Redesigning a nanobody against a Veillonella phage repressor

The target was a phage repressor protein from Veillonella, possibly a single domain of it.

Target sequence: MDVQALKAKILSCGYNIVEFSDRVGIDRSTFYRRLDKDGNNFTIEEALRIKAVLSLTDSEAYSIFLSK

Starting nanobody, numbered sequentially along the chain: QVQLVESGGGLVQTGGSLRLSCAASGRTSSIYDMGWFRQAPGKEREFVSSILWSNGYPFYANSVKGRFTISRDNAKNTVYLQMNSLKAEDTAVYYCAARVNPKGKLGSPGSYNYWGQGTQVTVSS

Backbone model:
Amino acid sequence: MDVQALKAKILSCGYNIVEFSDRVGIDRSTFYRRLDKDGNNFTIEEALRIKAVLSLTDSEAYSIFLSK
Amino acid sequence: QVQLVESGGGLVQTGGSLRLSCAASGRTSSIYDMGWFRQAPGKEREFVSSILWSNGYPFYANSVKGRFTISRDNAKNTVYLQMNSLKAEDTAVYYCAARVNPKGKLGSPGSYNYWGQGTQVTVSS
Repeated sequence: MDVQALKAKILSCGYNIVEFSDRVGIDRSTFYRRLDKDGNNFTIEEALRIKAVLSLTDSEAYSIFLSK
Repeated sequence: QVQLVESGGGLVQTGGSLRLSCAASGRTSSIYDMGWFRQAPGKEREFVSSILWSNGYPFYANSVKGRFTISRDNAKNTVYLQMNSLKAEDTAVYYCAARVNPKGKLGSPGSYNYWGQGTQVTVSS
């Protein structure tokens, strides 16, 4: 996935990473581990929560989560 | 601000169903999400479910996932909690809550600004 695009979107929506992990209900250390592994370990449910909270379009979600 | 009025509580047998309603009024355009918490005697208030105001995306506590469904009627500023397959441990006072701050922790009662007065749900065996 595109970790930098995800981080940029989180920041542009007014969150820091800790605030965002709290908002989507993913433990802080777990969220950082997901980001450290190029985001490849996010579950489908985690990705759907992120999509919903950031109001991502289907195209944006595809570009972030299903790209290299 | 925002006023919240719950309805739909009552007595039901194990395995039964209830539907709770919460009508929001006042400055409802400021609401970020709405949800349900519950409190059994001698226990802390715990998260049940919430729904994002903008897109209707639901969140559930693990203890109710698959049995409860939260939904929303945009025209009525009302959220619903359909409770199926009720168990004795679901017995509690159920509180509707609303939050205006998008940065609050999921499931934290301290991040919710507005609360209803509660409705009793009792599940008998």

Every structure and binding outcome here came from computer prediction, and none was measured in an experiment.

The first variant was Y32S, in the nanobody's CDR1 loop, where the tyrosine rested against target R23. Predicted binding improved, and this variant became the parent sequence, the base for further changes. The serine only grazed R23. A smaller side chain may have left more room for that arginine, which formed a salt bridge with nanobody D33, but no new contact explained the gain.

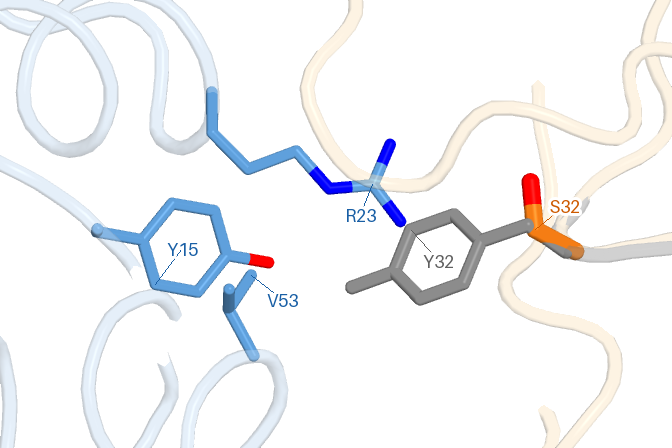
Y32S beside target Y15, R23 and V53, with the old side chain in gray, the new one in orange and target residues in blue. Throughout, dashed lines are the polar contacts of just the one model drawn; the text counts only contacts that most of the models share.

Next came N55M/L106V. In CDR2, N55 hydrogen-bonded to the backbone of target A52. In CDR3, L106 lay against target G25 and shared a backbone-to-backbone hydrogen bond with target D22. The variant scored far below the parent sequence and was dropped. It could not be placed reliably on the target. Methionine lacks asparagine's hydrogen-bonding amide, and valine branches close to the backbone, so either could have been responsible.

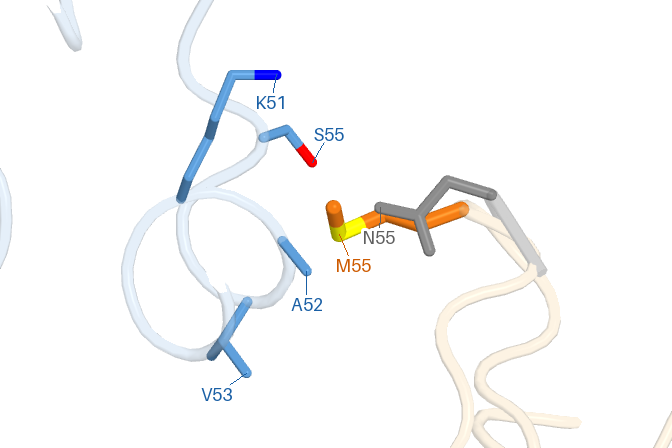
N55M overlaid on the parent pose, near target K51, A52, V53 and S55.

N55Y/P102A changed the same asparagine along with CDR3's P102, whose backbone hydrogen-bonded to target Y15 and R23. The modelled interaction got much weaker, and no dependable binding arrangement emerged. Tyrosine may have been too large for the spot by target A52, while alanine may have loosened a loop that proline had stiffened.

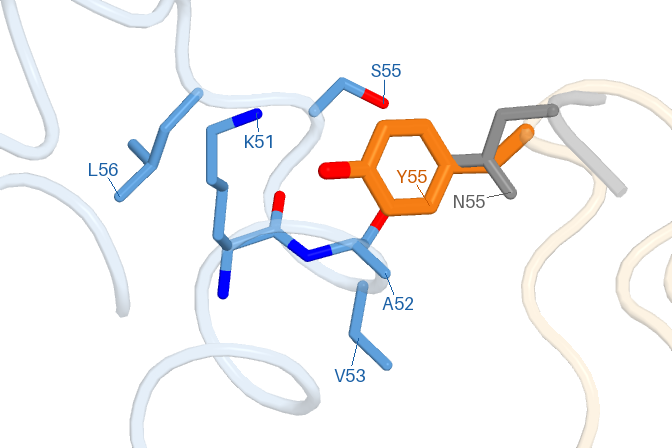
N55Y superimposed on the parent pose, with target K51, A52, V53, S55 and L56.

S32Y/L106K restored tyrosine in place of the serine grazing target R23 and replaced the leucine beside target D22 and G25. Predicted binding was sharply reduced, and the nanobody's position was uncertain. Besides undoing the earlier gain, the variant may have brought a positive charge too close to target R49.

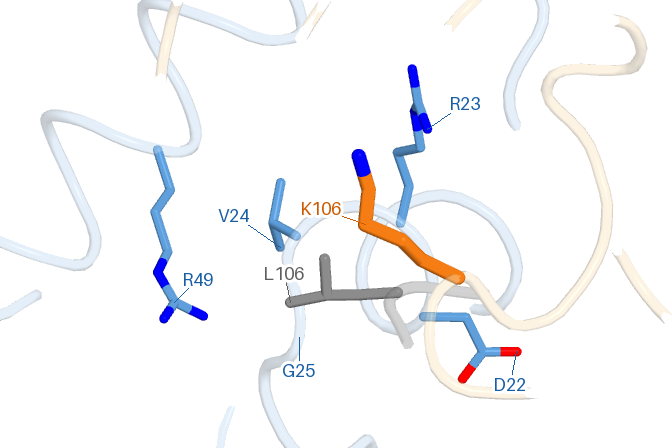
L106K laid onto the parent pose, near target D22, G25 and R49.

P102Y/K103I altered neighbors in CDR3. In the parent sequence, P102 bonded to target Y15 and R23, while K103 leaned on Y15 and hydrogen-bonded to the backbone of target G14. The pair was predicted to be very harmful and gave no trustworthy complex. Isoleucine has no side-chain hydrogen bond donor, and two bulky, largely nonpolar residues may have suited this polar patch poorly.

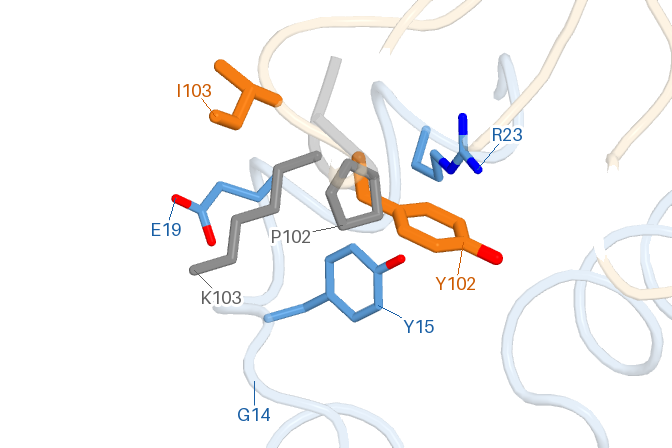
P102Y/K103I overlaid on the parent pose, with target G14, Y15, E19 and R23.

In L52I/N55V, both changes fell in CDR2, where L52 nestled against target A52 and V53 and N55 bonded to the A52 backbone. This scored far below the parent sequence, with too uncertain a placement to read contacts from. Valine cannot supply the amide's hydrogen bond, and two beta-branched side chains might also have distorted the loop.

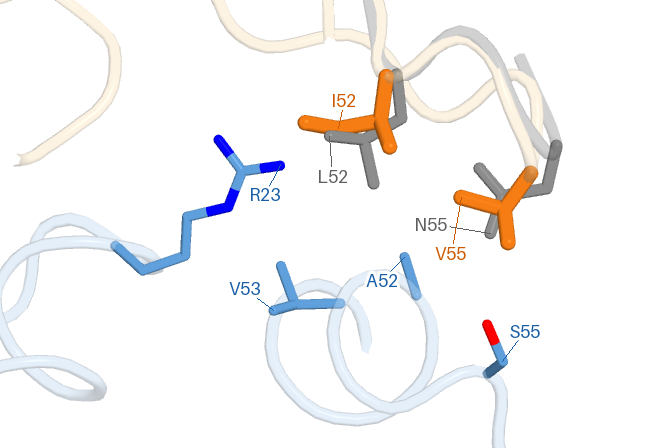
L52I/N55V on the parent pose, beside target R23, A52, V53 and S55.

Y57F/L106F removed the hydroxyl from CDR2's Y57, which lay across target L48, R49 and A52, and enlarged the leucine by target G25. The modelled interaction became much weaker. F57 still touched L48 and A52 but no longer R49, whereas F106 kept the leucine's contacts and reached R49 as well. The packing around that arginine may have shifted unfavorably, though neither change was tested alone.

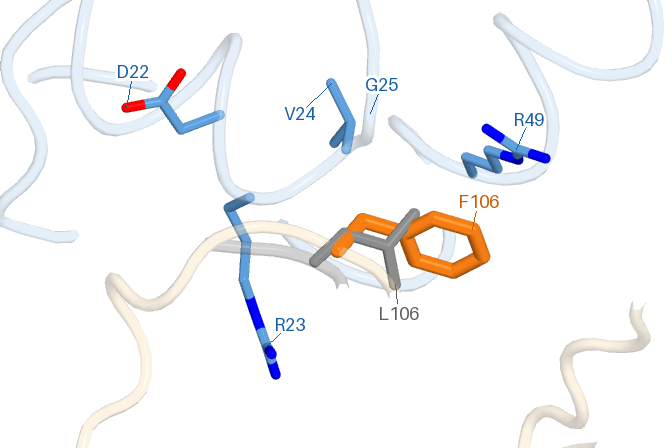
L106F with target D22, R23, V24, G25 and R49.

L52F/K103L replaced the leucine touching target A52 and V53 and the lysine touching target G14 and Y15. Predicted binding fell steeply, and the model found no convincing way to dock the nanobody. The ring may have overfilled a small hydrophobic contact, or losing the lysine's charge and hydrogen bonding may have been costly.

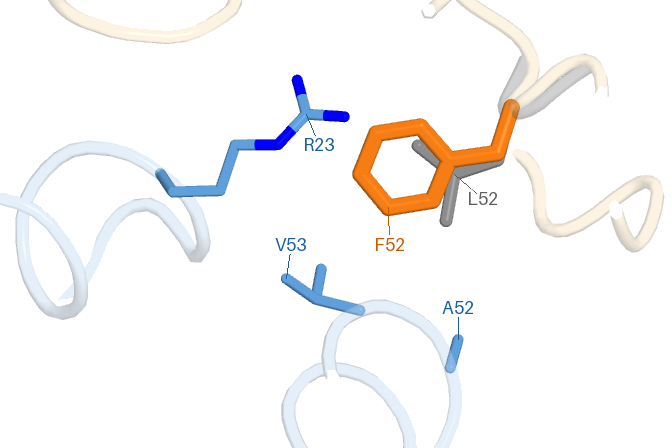
L52F superimposed on the parent pose, near target R23, A52 and V53.

L52I/L106Y exchanged two leucines, one against target A52 and V53 and the other against target D22 and G25. It too scored far below the parent sequence. I52 retained both partners, while Y106 lay on target V24 and G25 without the backbone bond to D22. That missing bond was a plausible cause, although a poorer fit of isoleucine could not be excluded.

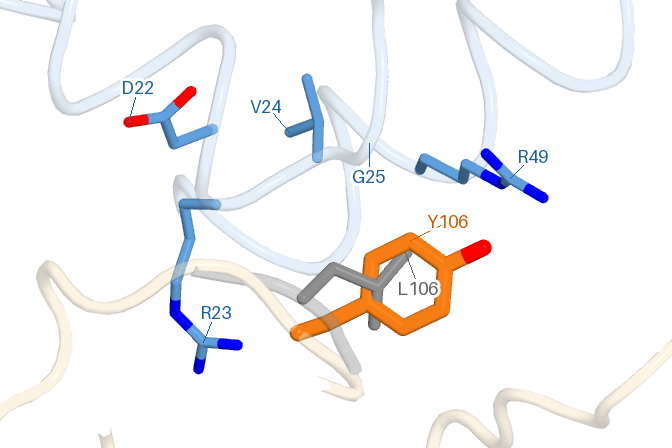
L106Y among target D22, R23, V24, G25 and R49.

N55G, made alone, removed the side chain that bonded to the backbone of target A52. It was predicted to be very harmful, leaving no well-defined complex. Here the loss could be assigned to nanobody position 55. The hydrogen bond probably helped anchor CDR2, and glycine's flexibility may have added to the cost.

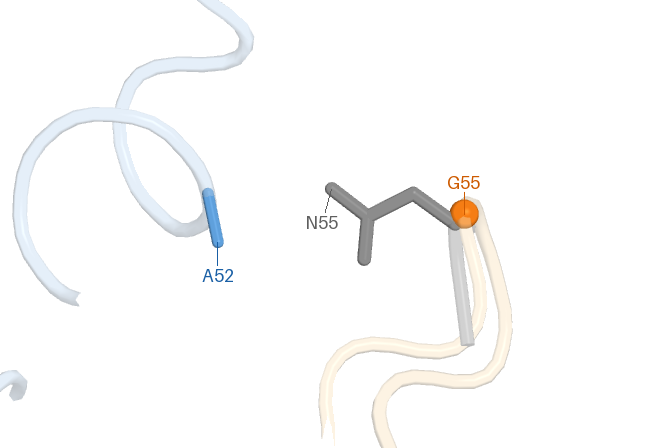
N55G laid onto the parent pose, next to target A52.

R99S/P102T changed two CDR3 residues near target R23: R99 held a like charge close to it, and the P102 backbone bonded to it and to target Y15. Predicted binding was greatly reduced. S99 made no consistent contact, and T102 kept the proline's bonds. The backbones of nanobody N101, G104 and L106 gained bonds to R23, but L106 lost target D22 and G25, and framework K65 no longer sat near target R49. The loop appeared to have shifted, and neither extra hydrogen bonds nor less charge repulsion made up for it.

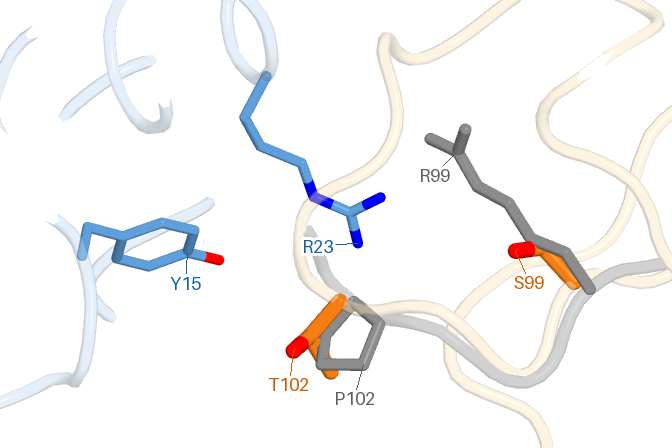
R99S/P102T with target Y15 and R23.

P102K/N113D paired another replacement of that proline with a change at N113, a CDR3 residue without a lasting target contact. The variant scored above the parent sequence and took its place, so both changes were carried forward with Y32S. K102 made the same backbone bonds to target Y15 and R23, showing that these did not require proline, and D113 stayed off the interface. The contacts did not reveal which change helped, or why.

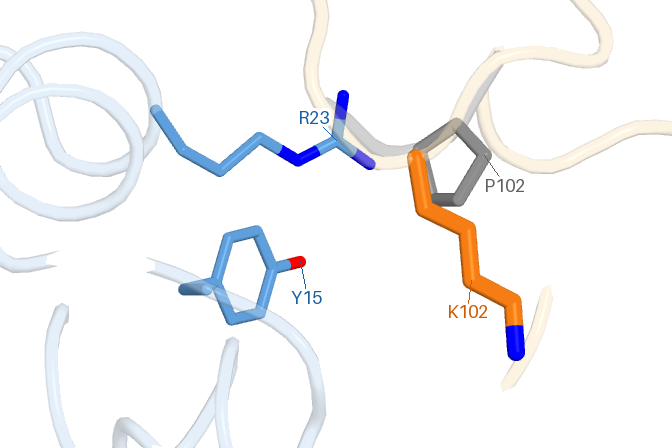
P102K beside target Y15 and R23.

F59Y/R99F added a hydroxyl to CDR2's F59, which rested on target R49, and put a ring in place of the arginine near target R23. The modelled interaction was far weaker, with no reliable placement. The hydroxyl may have been hard to accommodate, or phenylalanine may have disturbed CDR3.

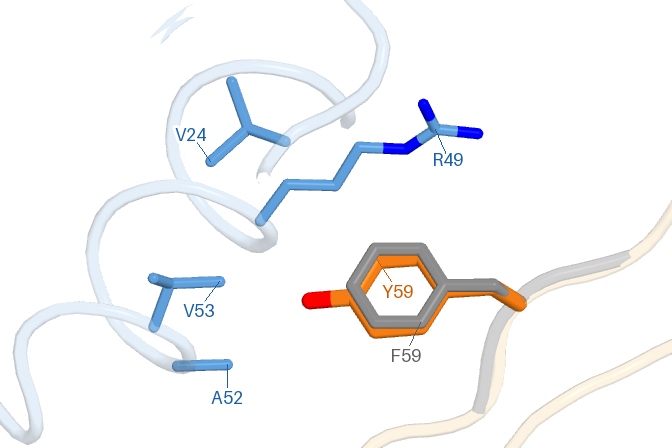
F59Y overlaid on the parent pose, with target V24, R49, A52 and V53.

N55H put a different polar residue in place of the asparagine bonded to target A52. This single change scored far below the parent sequence. The histidine touched target A52 and S55 and hydrogen-bonded to S55, but the bond to the A52 backbone was gone. Together with the glycine result, this suggested that asparagine's particular reach and bonding partner mattered more than polarity alone.

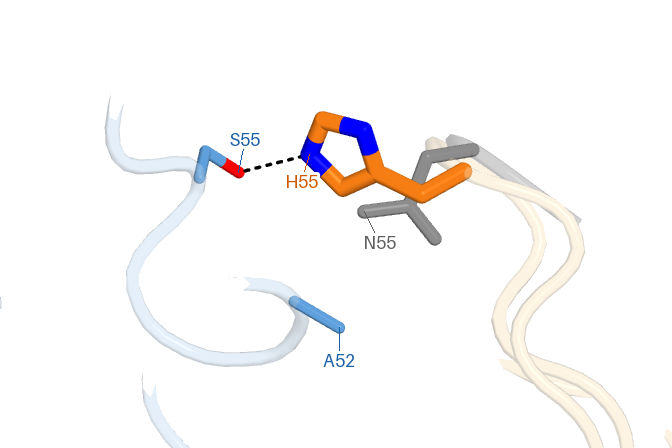
N55H with target A52 and S55.

S32T/G104M enlarged two small residues, in CDR1 and CDR3, that each only brushed target R23. Predicted binding dropped heavily, and the binding geometry was unresolved. Glycine permits backbone shapes that other residues resist, so methionine may have strained CDR3, though the threonine could also have contributed.

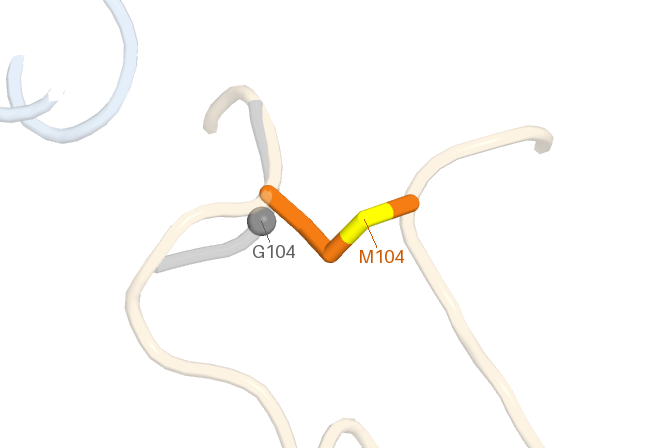
G104M, with no target residue near enough to be drawn.

S54N/R99K changed a CDR2 serine that had no regular target partner and the arginine close to target R23. The modelled interaction got stronger, and both changes joined the parent sequence. N54 formed a hydrogen bond to target S55, while K99 only skimmed R23. The added bond, reduced crowding of positive charges, or both could have accounted for the gain.

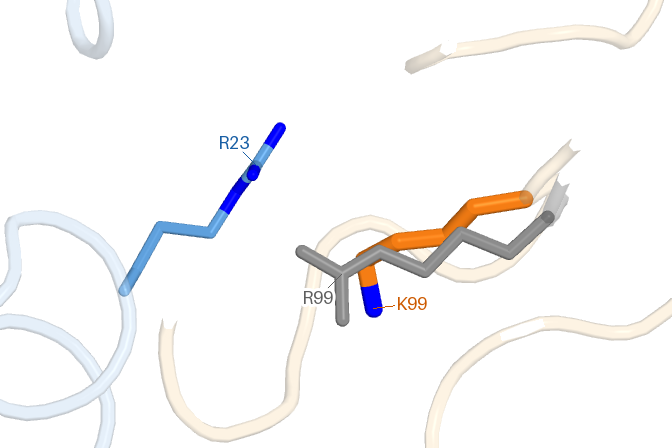
R99K next to target R23.

S32Y/K102P returned two positions to their starting residues. S32 had been in faint contact with target R23, and the K102 backbone had bonded to target Y15 and R23. Predicted binding was essentially unchanged, and the parent sequence was kept. Y32 touched R23 only lightly, and P102 made the same bonds as the lysine. The earlier changes at these positions therefore seemed dispensable in this background, unless the two reversions had offsetting effects.

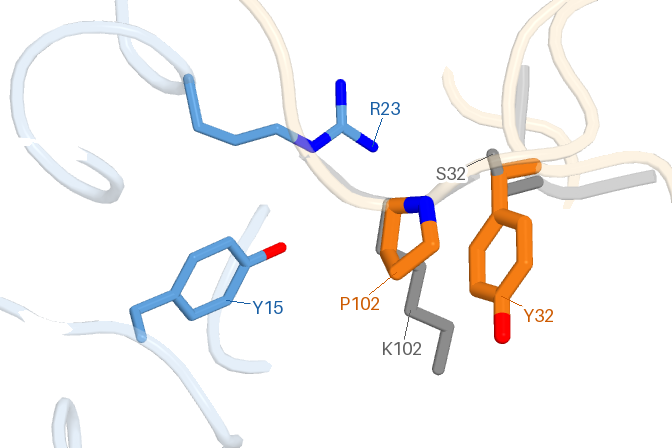
S32Y/K102P with target Y15 and R23.

K99L/L106Y replaced the lysine at the edge of target R23 and the leucine against target D22 and G25. The variant scored far below the parent sequence and was set aside. L99 had no persistent contact, while Y106 preserved both the D22 backbone bond and the G25 contact, so the contacts explained little. Keeping that bond was evidently not enough, and the tyrosine's bulk or the loss of charge at position 99 may have mattered.

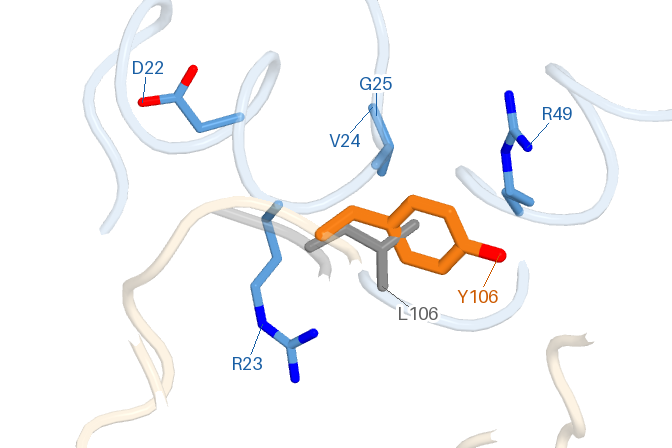
L106Y near target D22, R23, V24, G25 and R49.

The best design overall was Y32S/S54N/R99K/P102K/N113D. It scored far above the starting nanobody, although its interface was predicted with only moderate confidence.

Final sequence: QVQLVESGGGLVQTGGSLRLSCAASGRTSSISDMGWFRQAPGKEREFVSSILWNNGYPFYANSVKGRFTISRDNAKNTVYLQMNSLKAEDTAVYYCAAKVNKKGKLGSPGSYDYWGQGTQVTVSS

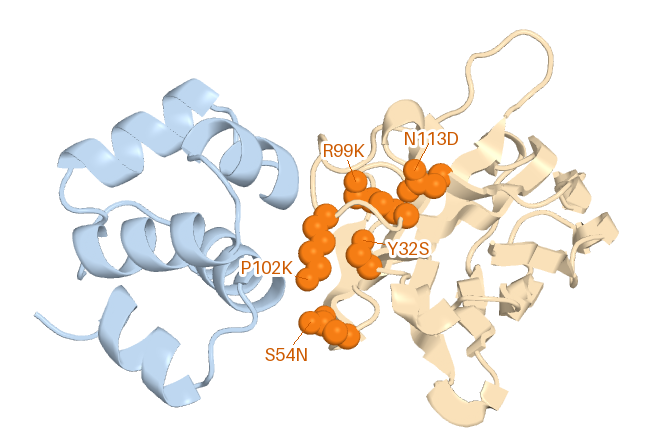
The final complex, with the target in pale blue, the nanobody in pale orange and side chains that differ from the start as orange spheres.

The predictions favored a binder that covered the helical patch around target A52 with CDR2. That meant leucine at nanobody position 52 against target A52 and V53, tyrosine at 57 across target L48, R49 and A52, and phenylalanine at 59 on R49. The clearest preference was for asparagine at nanobody position 55, bonded to the A52 backbone. Asparagine at 54 added a bond to target S55, though its predicted benefit was never separated from that of R99K.

Elsewhere, the favored designs combined complementary charges with backbone hydrogen bonds. In the final model, nanobody D33, K65 and K103 formed salt bridges with target R23, E45 and E19, respectively, and nanobody K105 lay against target D22. The CDR3 backbone bonded to target Y15 and R23 from position 102, where lysine or proline served, and to D22 from position 106, where leucine also fitted against target G25. Nanobody position 32 accepted serine or tyrosine in the final background, and the better-scoring designs all kept glycine at 104 and lysine or arginine at 99.

The predictions argued most directly against replacing nanobody N55. They also discouraged swapping its leucines at 52 and 106 for aromatic or beta-branched residues, putting a lysine at 106, and removing the positive charge at 99 or 103. Those warnings were less certain, because each came from variants that carried two changes at once.